The target was a bacterial protein containing a ribbon-helix-helix domain. Its site was a largely helical surface, where leucines and aromatic side chains lay alongside acidic and other polar residues.

Target sequence: MFQNPEKARFHKRSVSLHGHKTSVSLEKAFWDVLEESSQAQGISLSQLIKDVDEDRQGNLSSALRLYALAYVQK

Starting binder, a nanobody (VHH): QVQLVETGGGLVQPGGSLRLSCTASGYTFSKYAMNWVRQAPGKGLEWLSGILRNGDEAYYVDSVKGRFTISRDNAKNTLYLQMNSLQPDDTAVYFCARVELLRGTSLRTYWGQGTQVTVSS

Co-folded model of the target and the binder:
């Protein structure tokens, strides 16, 4: 799954949180998991990121990586 | 009850190496992904590395790629972090973590007590 070099590359995306744009950089494989999870929950990727941000411990990129790994291993 | 115990921290000079261990009990270790996080003085928690349940995929934050290696031994219920080329900025309390998804985006996090790593000349 994460053995494809293209999926291991970092992708930066801008997201709107609390009225501010925030830049998030994650490996493509993490973005793929977040997109899958948002679709499964019927919410936008931006809404998923906002929900994780509201519940997070630590910085947003760290929280998103923790969430993605927990989601894949559910 | 879930218990995670980190060991292997200490004082090391810049450029040095340490190997951290995390012994898990109270759950089926091999069913869960595991993570290393750290907290530097006066800072929030920072994710460093994660490894899937069978040990076949591992991920790292850019600042530690090539220097740190995560691994696990499911027969011993133990998670490892090999840390090489340590620098003063690596000074922190290091925690292993099991994170599980509850509902929606709600997470439950289990942490150990942490082990102090100090990099100083």
């Amino acid at each position: 799954m994460f053995q494809n070099p293209e999926k291991a590359r970092f992708h930066k995306r801008s997201v709107s949180l609390h009225g501010h744009k925030t830049s998030v950089s994650l490996e493509k494989a993490f973005w793929d998991v977040l997109e899958e999870s948002s679709q499964a929950q019927g919410i936008s990727l931006s809404q998923l990121i906002k929900d994780v941000d509201e519940d997070r411990q630590g910085n947003l990129s760290s929280a998103l990586r923790l969430y993605a790994l927990a989601y894949v291993q559910k | 009850q879930v218990q995670l115990v980190e060991t292997g921290g200490g004082l090391v000079q810049p450029g040095g190496s340490l190997r951290l261990s995390c012994t898990a009990s109270g759950y089926t270790f091999s069913k869960y992904a595991m993570n290393w996080v750290r907290q530097a003085p006066g800072k929030g928690l920072e994710w460093l590395s994660g490894i899937l349940r069978n040990g076949d995929e591992a991920y790292y934050v850019d600042s530690v790629k090539g220097r740190f290696t995560i691994s696990r031994d499911n027969a011993k219920n133990t998670l490892y972090l090999q840390m090489n080329s340590l620098q003063p900025d690596d000074t922190a309390v290091y925690f292993c973590a099991r994170v599980e998804l509850l509902r929606g985006t709600s997470l439950r996090t289990y942490w150990g007590q942490g082990t102090q790593v100090t990099v100083s000349s």

All structures and outcomes described here were computed, and none was measured. Residues are numbered sequentially along each chain, without an antibody numbering scheme, and every mutation was in the binder.

At the start, all three binding loops (CDRs) met the target. In CDR1, Ala33 touched target Gln73 and Asn35 touched target Leu66. In CDR2, Leu52 and Arg53 also met target Gln73, while CDR3 gathered Leu101, Thr105 and Leu107 around target Tyr67. Framework Trp47 lay against target Ser62, Arg65 and Leu66. Each trial was made from, and compared with, the best design so far, called the baseline.

Trial 1, Arg53→Lys/Leu102→Ile, was predicted to bind about as well as the starting design, which remained the baseline. Arg53 had hydrogen-bonded to target Gln73, whereas the shorter lysine found no lasting partner. Position 102 had none before or after. A new backbone hydrogen bond from binder Gly104 to target Tyr67 may have offset the loss.

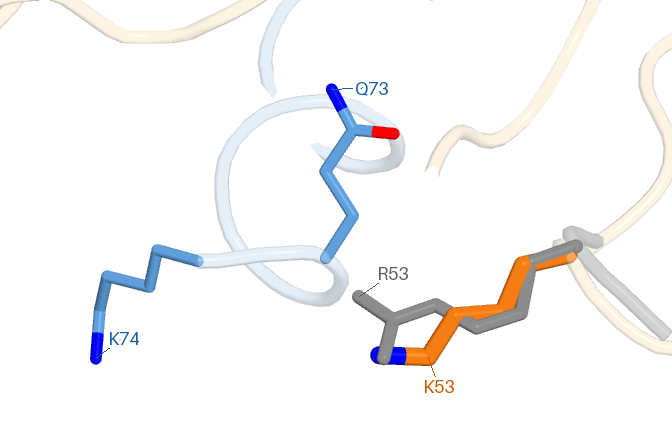
Arg53→Lys beside target Gln73 and Lys74, with the old side chain gray, the new one orange and target residues blue. Only one of the repeated predictions is pictured each time, with dashes for its possible hydrogen bonds; the text goes by what most predictions agree on, which may be fewer bonds.

In trial 2, Ala33→Lys/Tyr59→Leu was predicted to bind far worse. Ala33 had sat against target Gln73, and Tyr59 of CDR2 against target Phe30 and Leu69. The mutant could not be placed reliably, so crowding by lysine and loss of aromatic packing were only possible explanations.

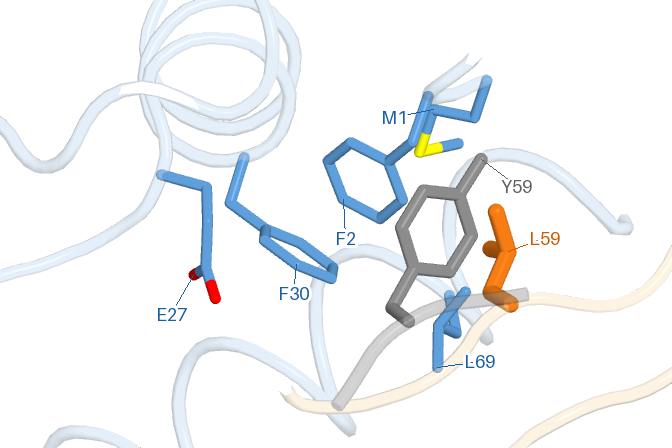
Tyr59→Leu with target Phe2, Glu27, Phe30 and Leu69.

Trial 3 introduced Asn35→Gly/Leu101→Lys and was predicted to bind far worse. Asn35 had covered target Leu66, and Leu101 had rested on target Tyr67, Ala70 and Tyr71. No dependable complex emerged, but removing one side chain and bringing a charge to a hydrophobic patch could both have been costly.

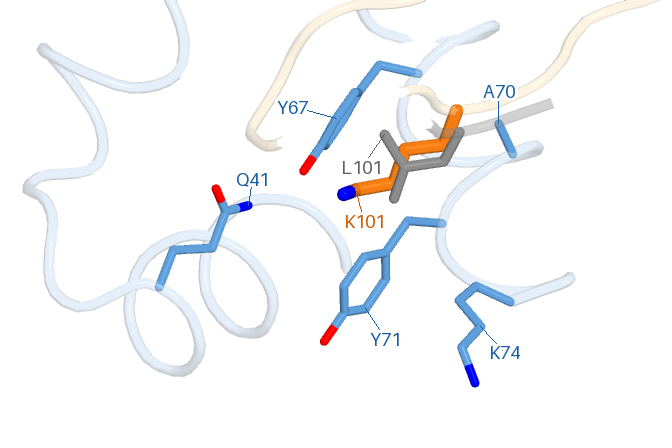
Leu101→Lys with target Tyr67, Ala70, Tyr71 and Lys74.

Asp56→Gln/Glu57→Tyr, in trial 4, left predicted binding essentially unchanged and was not kept. In CDR2, position 56 still only grazed target Gln3, while Tyr57 gained packing against it. That contact near the target's N terminus apparently added little.

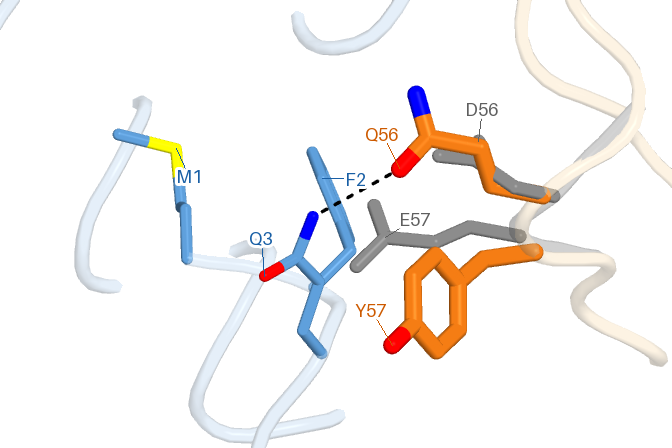
Asp56→Gln/Glu57→Tyr near target Met1, Phe2 and Gln3.

With Gly50→Tyr/Ser106→Tyr, trial 5 was predicted to bind worse. Gly50 in CDR2 had lightly touched target Leu69, as Ser106 in CDR3 had target Asp55. The large rings may have been hard to accommodate, although the model was too uncertain to show this.

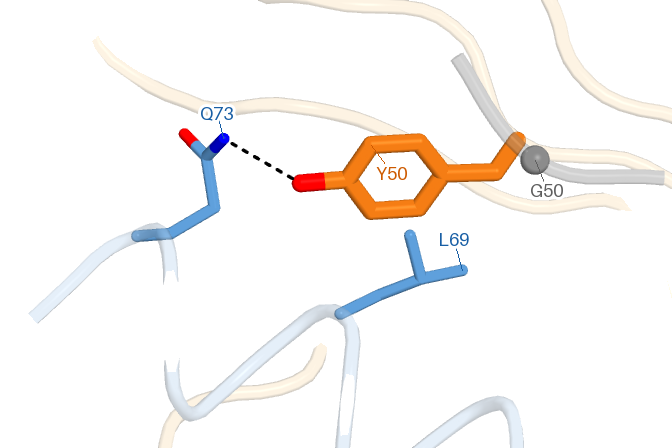
Gly50→Tyr beside target Leu69 and Gln73.

Trial 6, Asn35→Phe/Leu107→Tyr, was predicted to bind far worse. The original side chains had lain on target Leu66 and Tyr67, respectively, and the mutant had no convincing placement. Aromatic rings often suit such nonpolar neighbors, but here they perhaps lacked room.

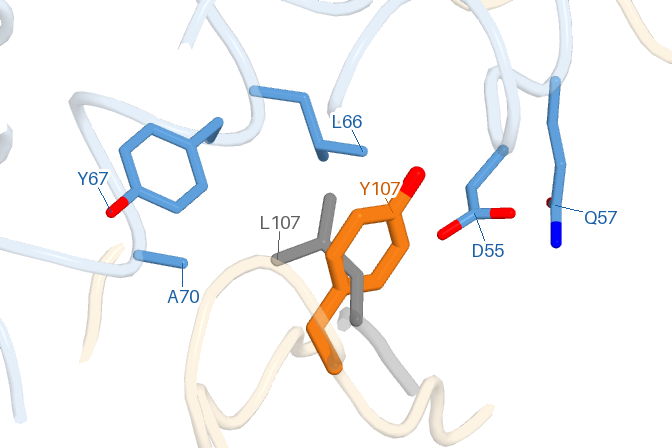
Leu107→Tyr with target Asp55, Leu66 and Tyr67.

In trial 7, Asp56→Phe/Val99→Ala was predicted to bind better and became the baseline. Phe56 made no persistent contact. In CDR3, Val99 had only brushed target Leu66 and Ala70, whereas Ala99 packed against that leucine. Binder Leu107 gained a backbone hydrogen bond to target Asp55, though Thr105 lost contact with target Val52. The smaller alanine may have let the loop settle closer, but neither mutation was tested alone.

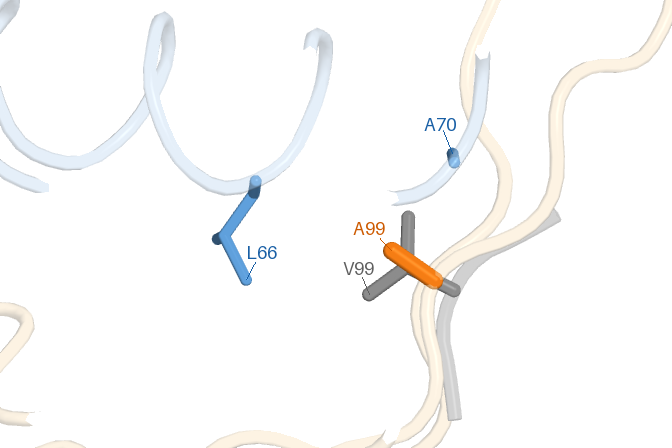
Val99→Ala beside target Leu66 and Ala70.

Trial 8 combined Phe56→Asp/Thr105→Ile and was predicted to bind worse. Position 56 remained without a partner. Thr105 had fitted against target Leu48, Asp51 and Tyr67, but isoleucine merely skimmed target Gln41 and Tyr67, and the bond from Leu107 to target Asp55 disappeared. A small hydroxyl-bearing residue probably suited this partly acidic surface better.

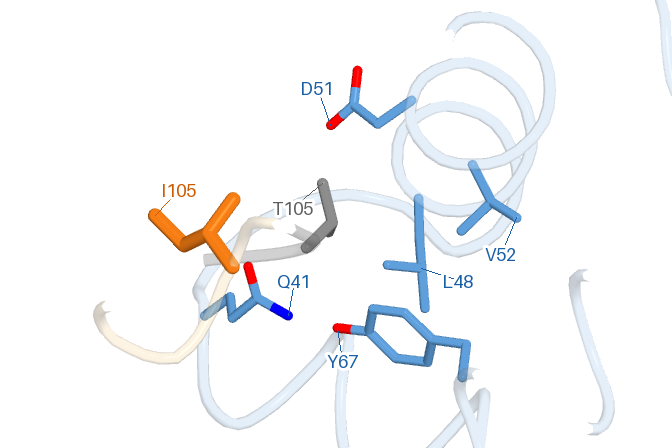
Thr105→Ile with target Gln41, Leu48, Asp51 and Tyr67.

Arg53→Tyr/Thr105→Ile, in trial 9, was also predicted to bind worse. Tyr53 lost arginine's hydrogen bond to target Gln73 and scarcely reached it. Ile105 again gave up threonine's packing, and the bond to target Asp55 again vanished. The repetition pointed toward isoleucine as a liability without isolating it.

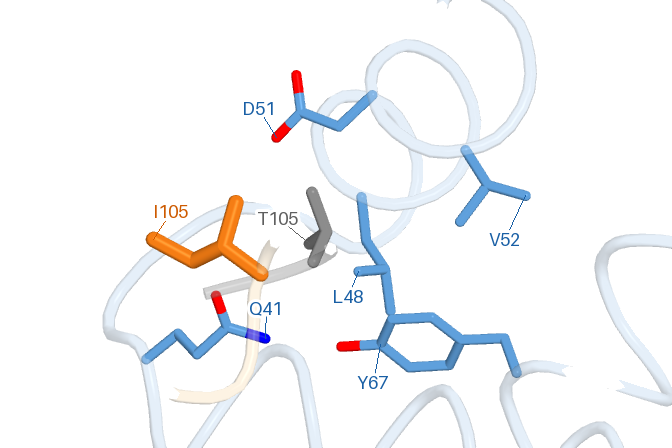
Thr105→Ile among target Leu48, Asp51, Val52 and Tyr67.

Trial 10, Asn35→Ile/Leu101→Met, was predicted to bind far worse. It altered the residues covering target Leu66, Tyr67 and Tyr71, and yielded no trustworthy structure. Glycine, phenylalanine and isoleucine at binder position 35 had now all accompanied large losses, suggesting a need for asparagine's particular size and polarity, although each came with another mutation.

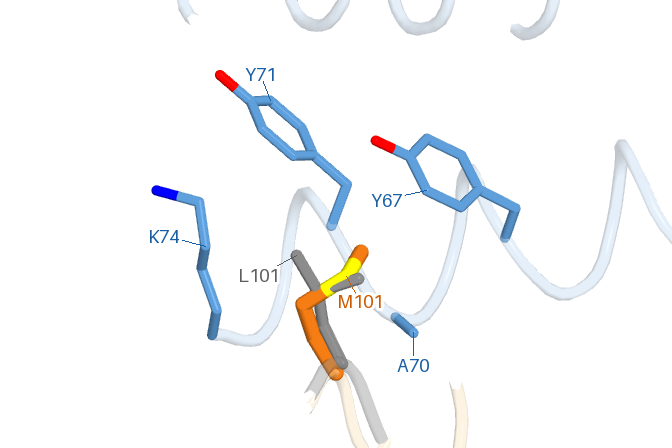
Leu101→Met with target Tyr67, Ala70, Tyr71 and Lys74.

With Ala58→Tyr/Ala99→Glu, trial 11 was predicted to bind worse. Tyr58 in CDR2 newly reached target Met1, and Glu99 stayed on target Leu66 while adding a backbone hydrogen bond to target Gln73. However, Leu107 lost its bond to target Asp55. That loss, or the cost of placing a carboxylate beside a leucine, may have outweighed the gains.

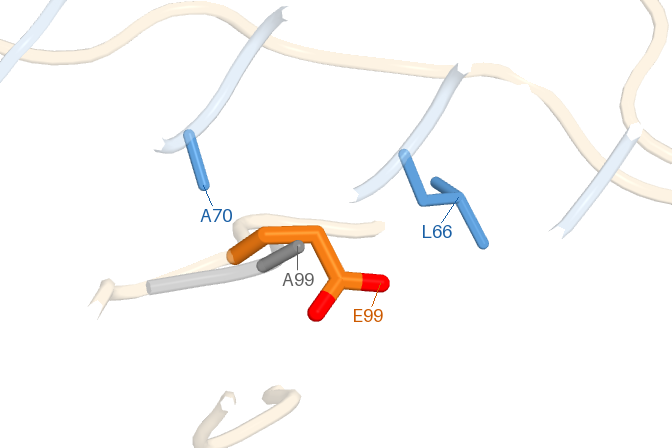
Ala99→Glu beside target Leu66 and Ala70.

In trial 12, Ala99→Val/Gly104→Phe was predicted to bind worse. Val99 touched target Leu66 and formed a backbone hydrogen bond to target Gln73. Phe104 turned glycine's faint contacts into packing on target Gln41 and a backbone hydrogen bond to target Tyr67. Binder Leu107, however, left target Leu66, so the added bulk may have disturbed the seating of CDR3.

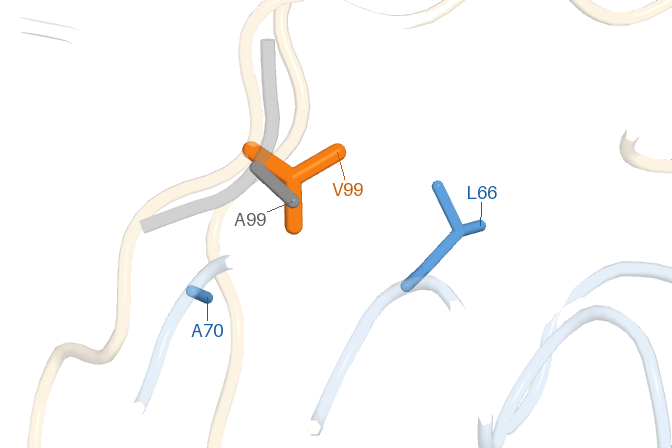
Ala99→Val beside target Leu66 and Ala70.

Trial 13 introduced Gly50→Thr/Leu101→Arg and was predicted to bind far worse. Gly50 had been close to target Leu69, and Leu101 had lain on target Tyr67 and Tyr71. The new arrangement could not be established. Like lysine earlier, arginine perhaps suited this patch poorly, with target Lys74 nearby, though threonine could also have caused crowding.

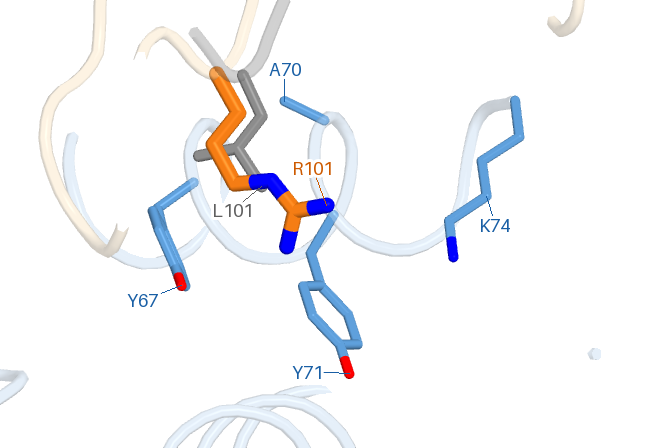
Leu101→Arg with target Tyr67, Tyr71 and Lys74.

Gly50→Tyr/Glu100→Asp, in trial 14, was predicted to bind worse. Tyr50 spread across target Met1, Phe2, Phe30 and Leu69, while position 100 in CDR3 remained marginal to the interface. Binder Glu57 and Tyr59 gained hydrogen bonds to target Met1 and Glu27, respectively. These richer contacts did not explain the decline.

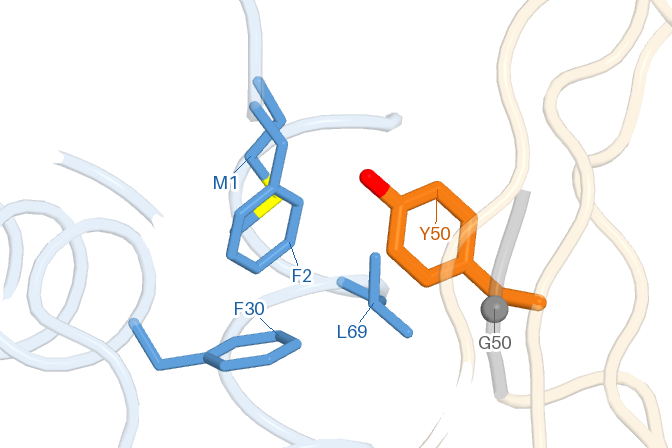
Gly50→Tyr with target Met1, Phe2, Phe30 and Leu69.

Trial 15, Ile51→Trp/Leu101→Met, was predicted to bind worse. Met101 retained contact with target Tyr67 and Tyr71 and added target Ala70. Trp51, like isoleucine, hardly met target Leu69. Nearby, binder Leu52 gained contacts with target Ala29, Phe30 and Val33, while Arg53 lost its packing on target Gln73, suggesting an unfavorable shift of CDR2.

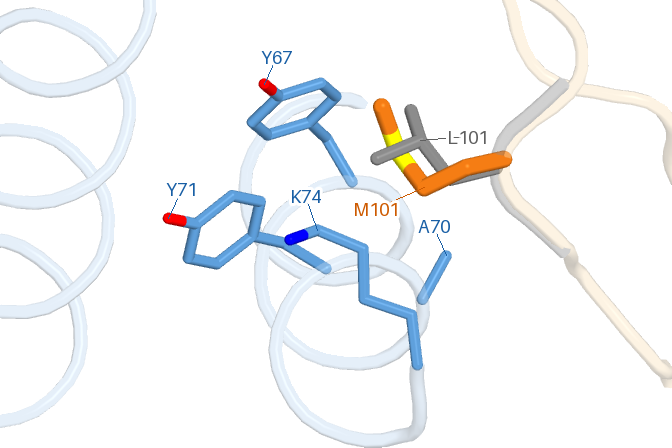
Leu101→Met beside target Tyr67, Ala70 and Tyr71.

With Tyr32→Asp/Ser106→Arg, trial 16 was predicted to bind better, and both mutations were carried forward. Position 32 in CDR1 still only grazed target Gln73. Arg106 formed a salt bridge with target Asp55, which serine had scarcely reached, while Leu107 lost its bond to that residue. Binder Thr105 gained a hydrogen bond to target Asp51, Ala33 reached target Leu69, and framework Trp111 met target Gln57. Charge pairing was a plausible source of the gain, although Asp32 may have contributed.

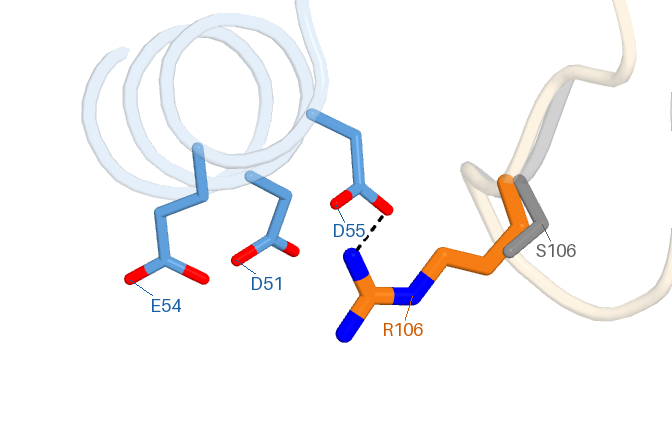
Ser106→Arg with target Asp51, Glu54 and Asp55.

In trial 17, Asp32→Phe/Ala99→Val was predicted to bind far worse. Phe32 stayed peripheral. Ala99 had only lightly touched target Leu66 and Ala70 in this baseline, and Val99 gained a backbone hydrogen bond to target Gln73, as did binder Ala33. Yet Leu52 lost its packing on that glutamine, Arg53 lost a backbone bond to it, and Ala33 left target Leu69. The binder seemed to have exchanged its grip on this region for a poorer one.

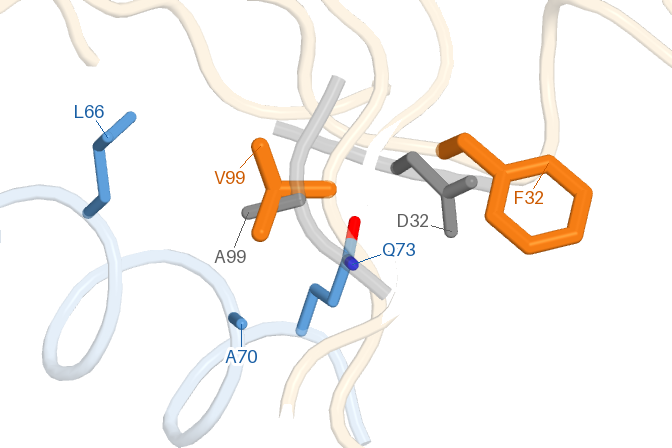
Asp32→Phe/Ala99→Val with target Leu66, Ala70 and Gln73.

Trial 18 combined Asp32→Ser/Leu52→Asp and was predicted to bind worse. Ser32 had no stable contact, and Asp52 kept little of leucine's packing on target Gln73. Binder Leu101 and Trp111 also parted from target Lys74 and Gln57, respectively. A short, charged side chain was probably a poor substitute for leucine's nonpolar surface.

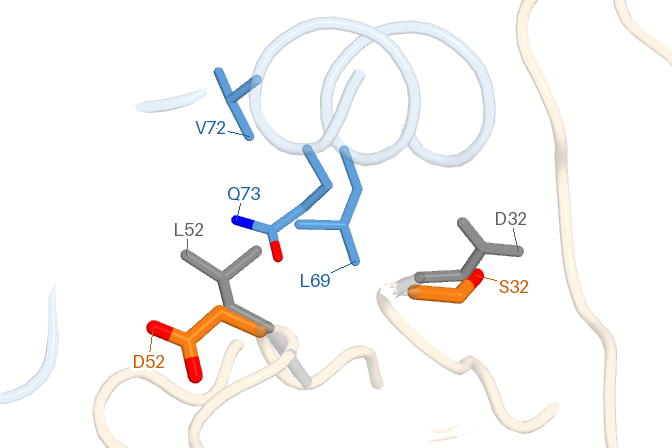
Asp32→Ser/Leu52→Asp with target Leu69, Val72 and Gln73.

Arg53→Tyr/Leu101→Trp, in trial 19, was predicted to bind about as well as the baseline and was not adopted. Trp101 preserved contacts with target Tyr67, Tyr71 and Lys74 and added target Ala70. Tyr53 kept packing and a backbone bond with target Gln73 but lacked arginine's side-chain hydrogen bonds, and Thr105 lost its bond to target Asp51. Gains and losses may have balanced.

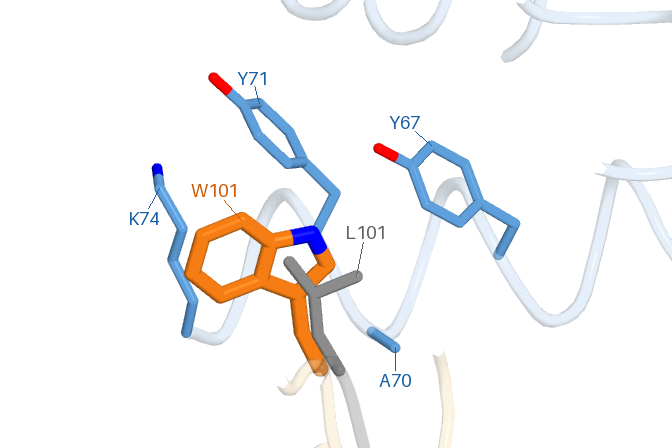
Leu101→Trp with target Tyr67, Ala70, Tyr71 and Lys74.

The best design was therefore that of trial 16, carrying Tyr32→Asp/Asp56→Phe/Val99→Ala/Ser106→Arg. It was predicted to bind far better than the start, with moderate confidence in the modelled interface.

Final sequence: QVQLVETGGGLVQPGGSLRLSCTASGYTFSKDAMNWVRQAPGKGLEWLSGILRNGFEAYYVDSVKGRFTISRDNAKNTLYLQMNSLQPDDTAVYFCARAELLRGTRLRTYWGQGTQVTVSS

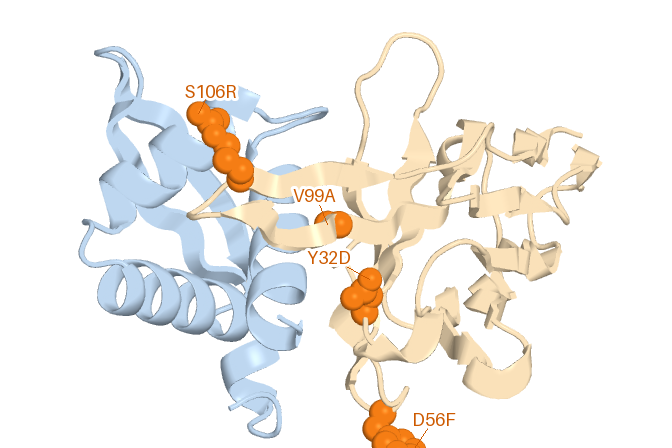
The whole final complex, with the target pale blue, the binder pale orange and the side chains that differ from the start as orange spheres.

Overall, the predictions favored a binder that covered the target helix from Ser62 to Gln73 with closely fitting side chains. Binder Asn35, Trp47 and Leu107 met target Leu66, Tyr59 lay on target Phe30 and Leu69, and small Ala33, nonpolar Leu52 and hydrogen-bonding Arg53 surrounded target Gln73, although Arg53 appeared replaceable. In CDR3, they favored alanine at 99, a hydrophobic residue such as leucine or tryptophan at 101 against target Tyr67 and Tyr71, threonine at 105 beside target Asp51, and arginine at 106 opposite target Asp55.

They disfavored replacing binder Asn35, enlarging Gly50 or Ala99, and placing a positive charge at 101, aspartate at 52 or isoleucine at 105. Because the mutations came in pairs, these preferences remained inferences, and extra contacts alone were no assurance of better predicted binding.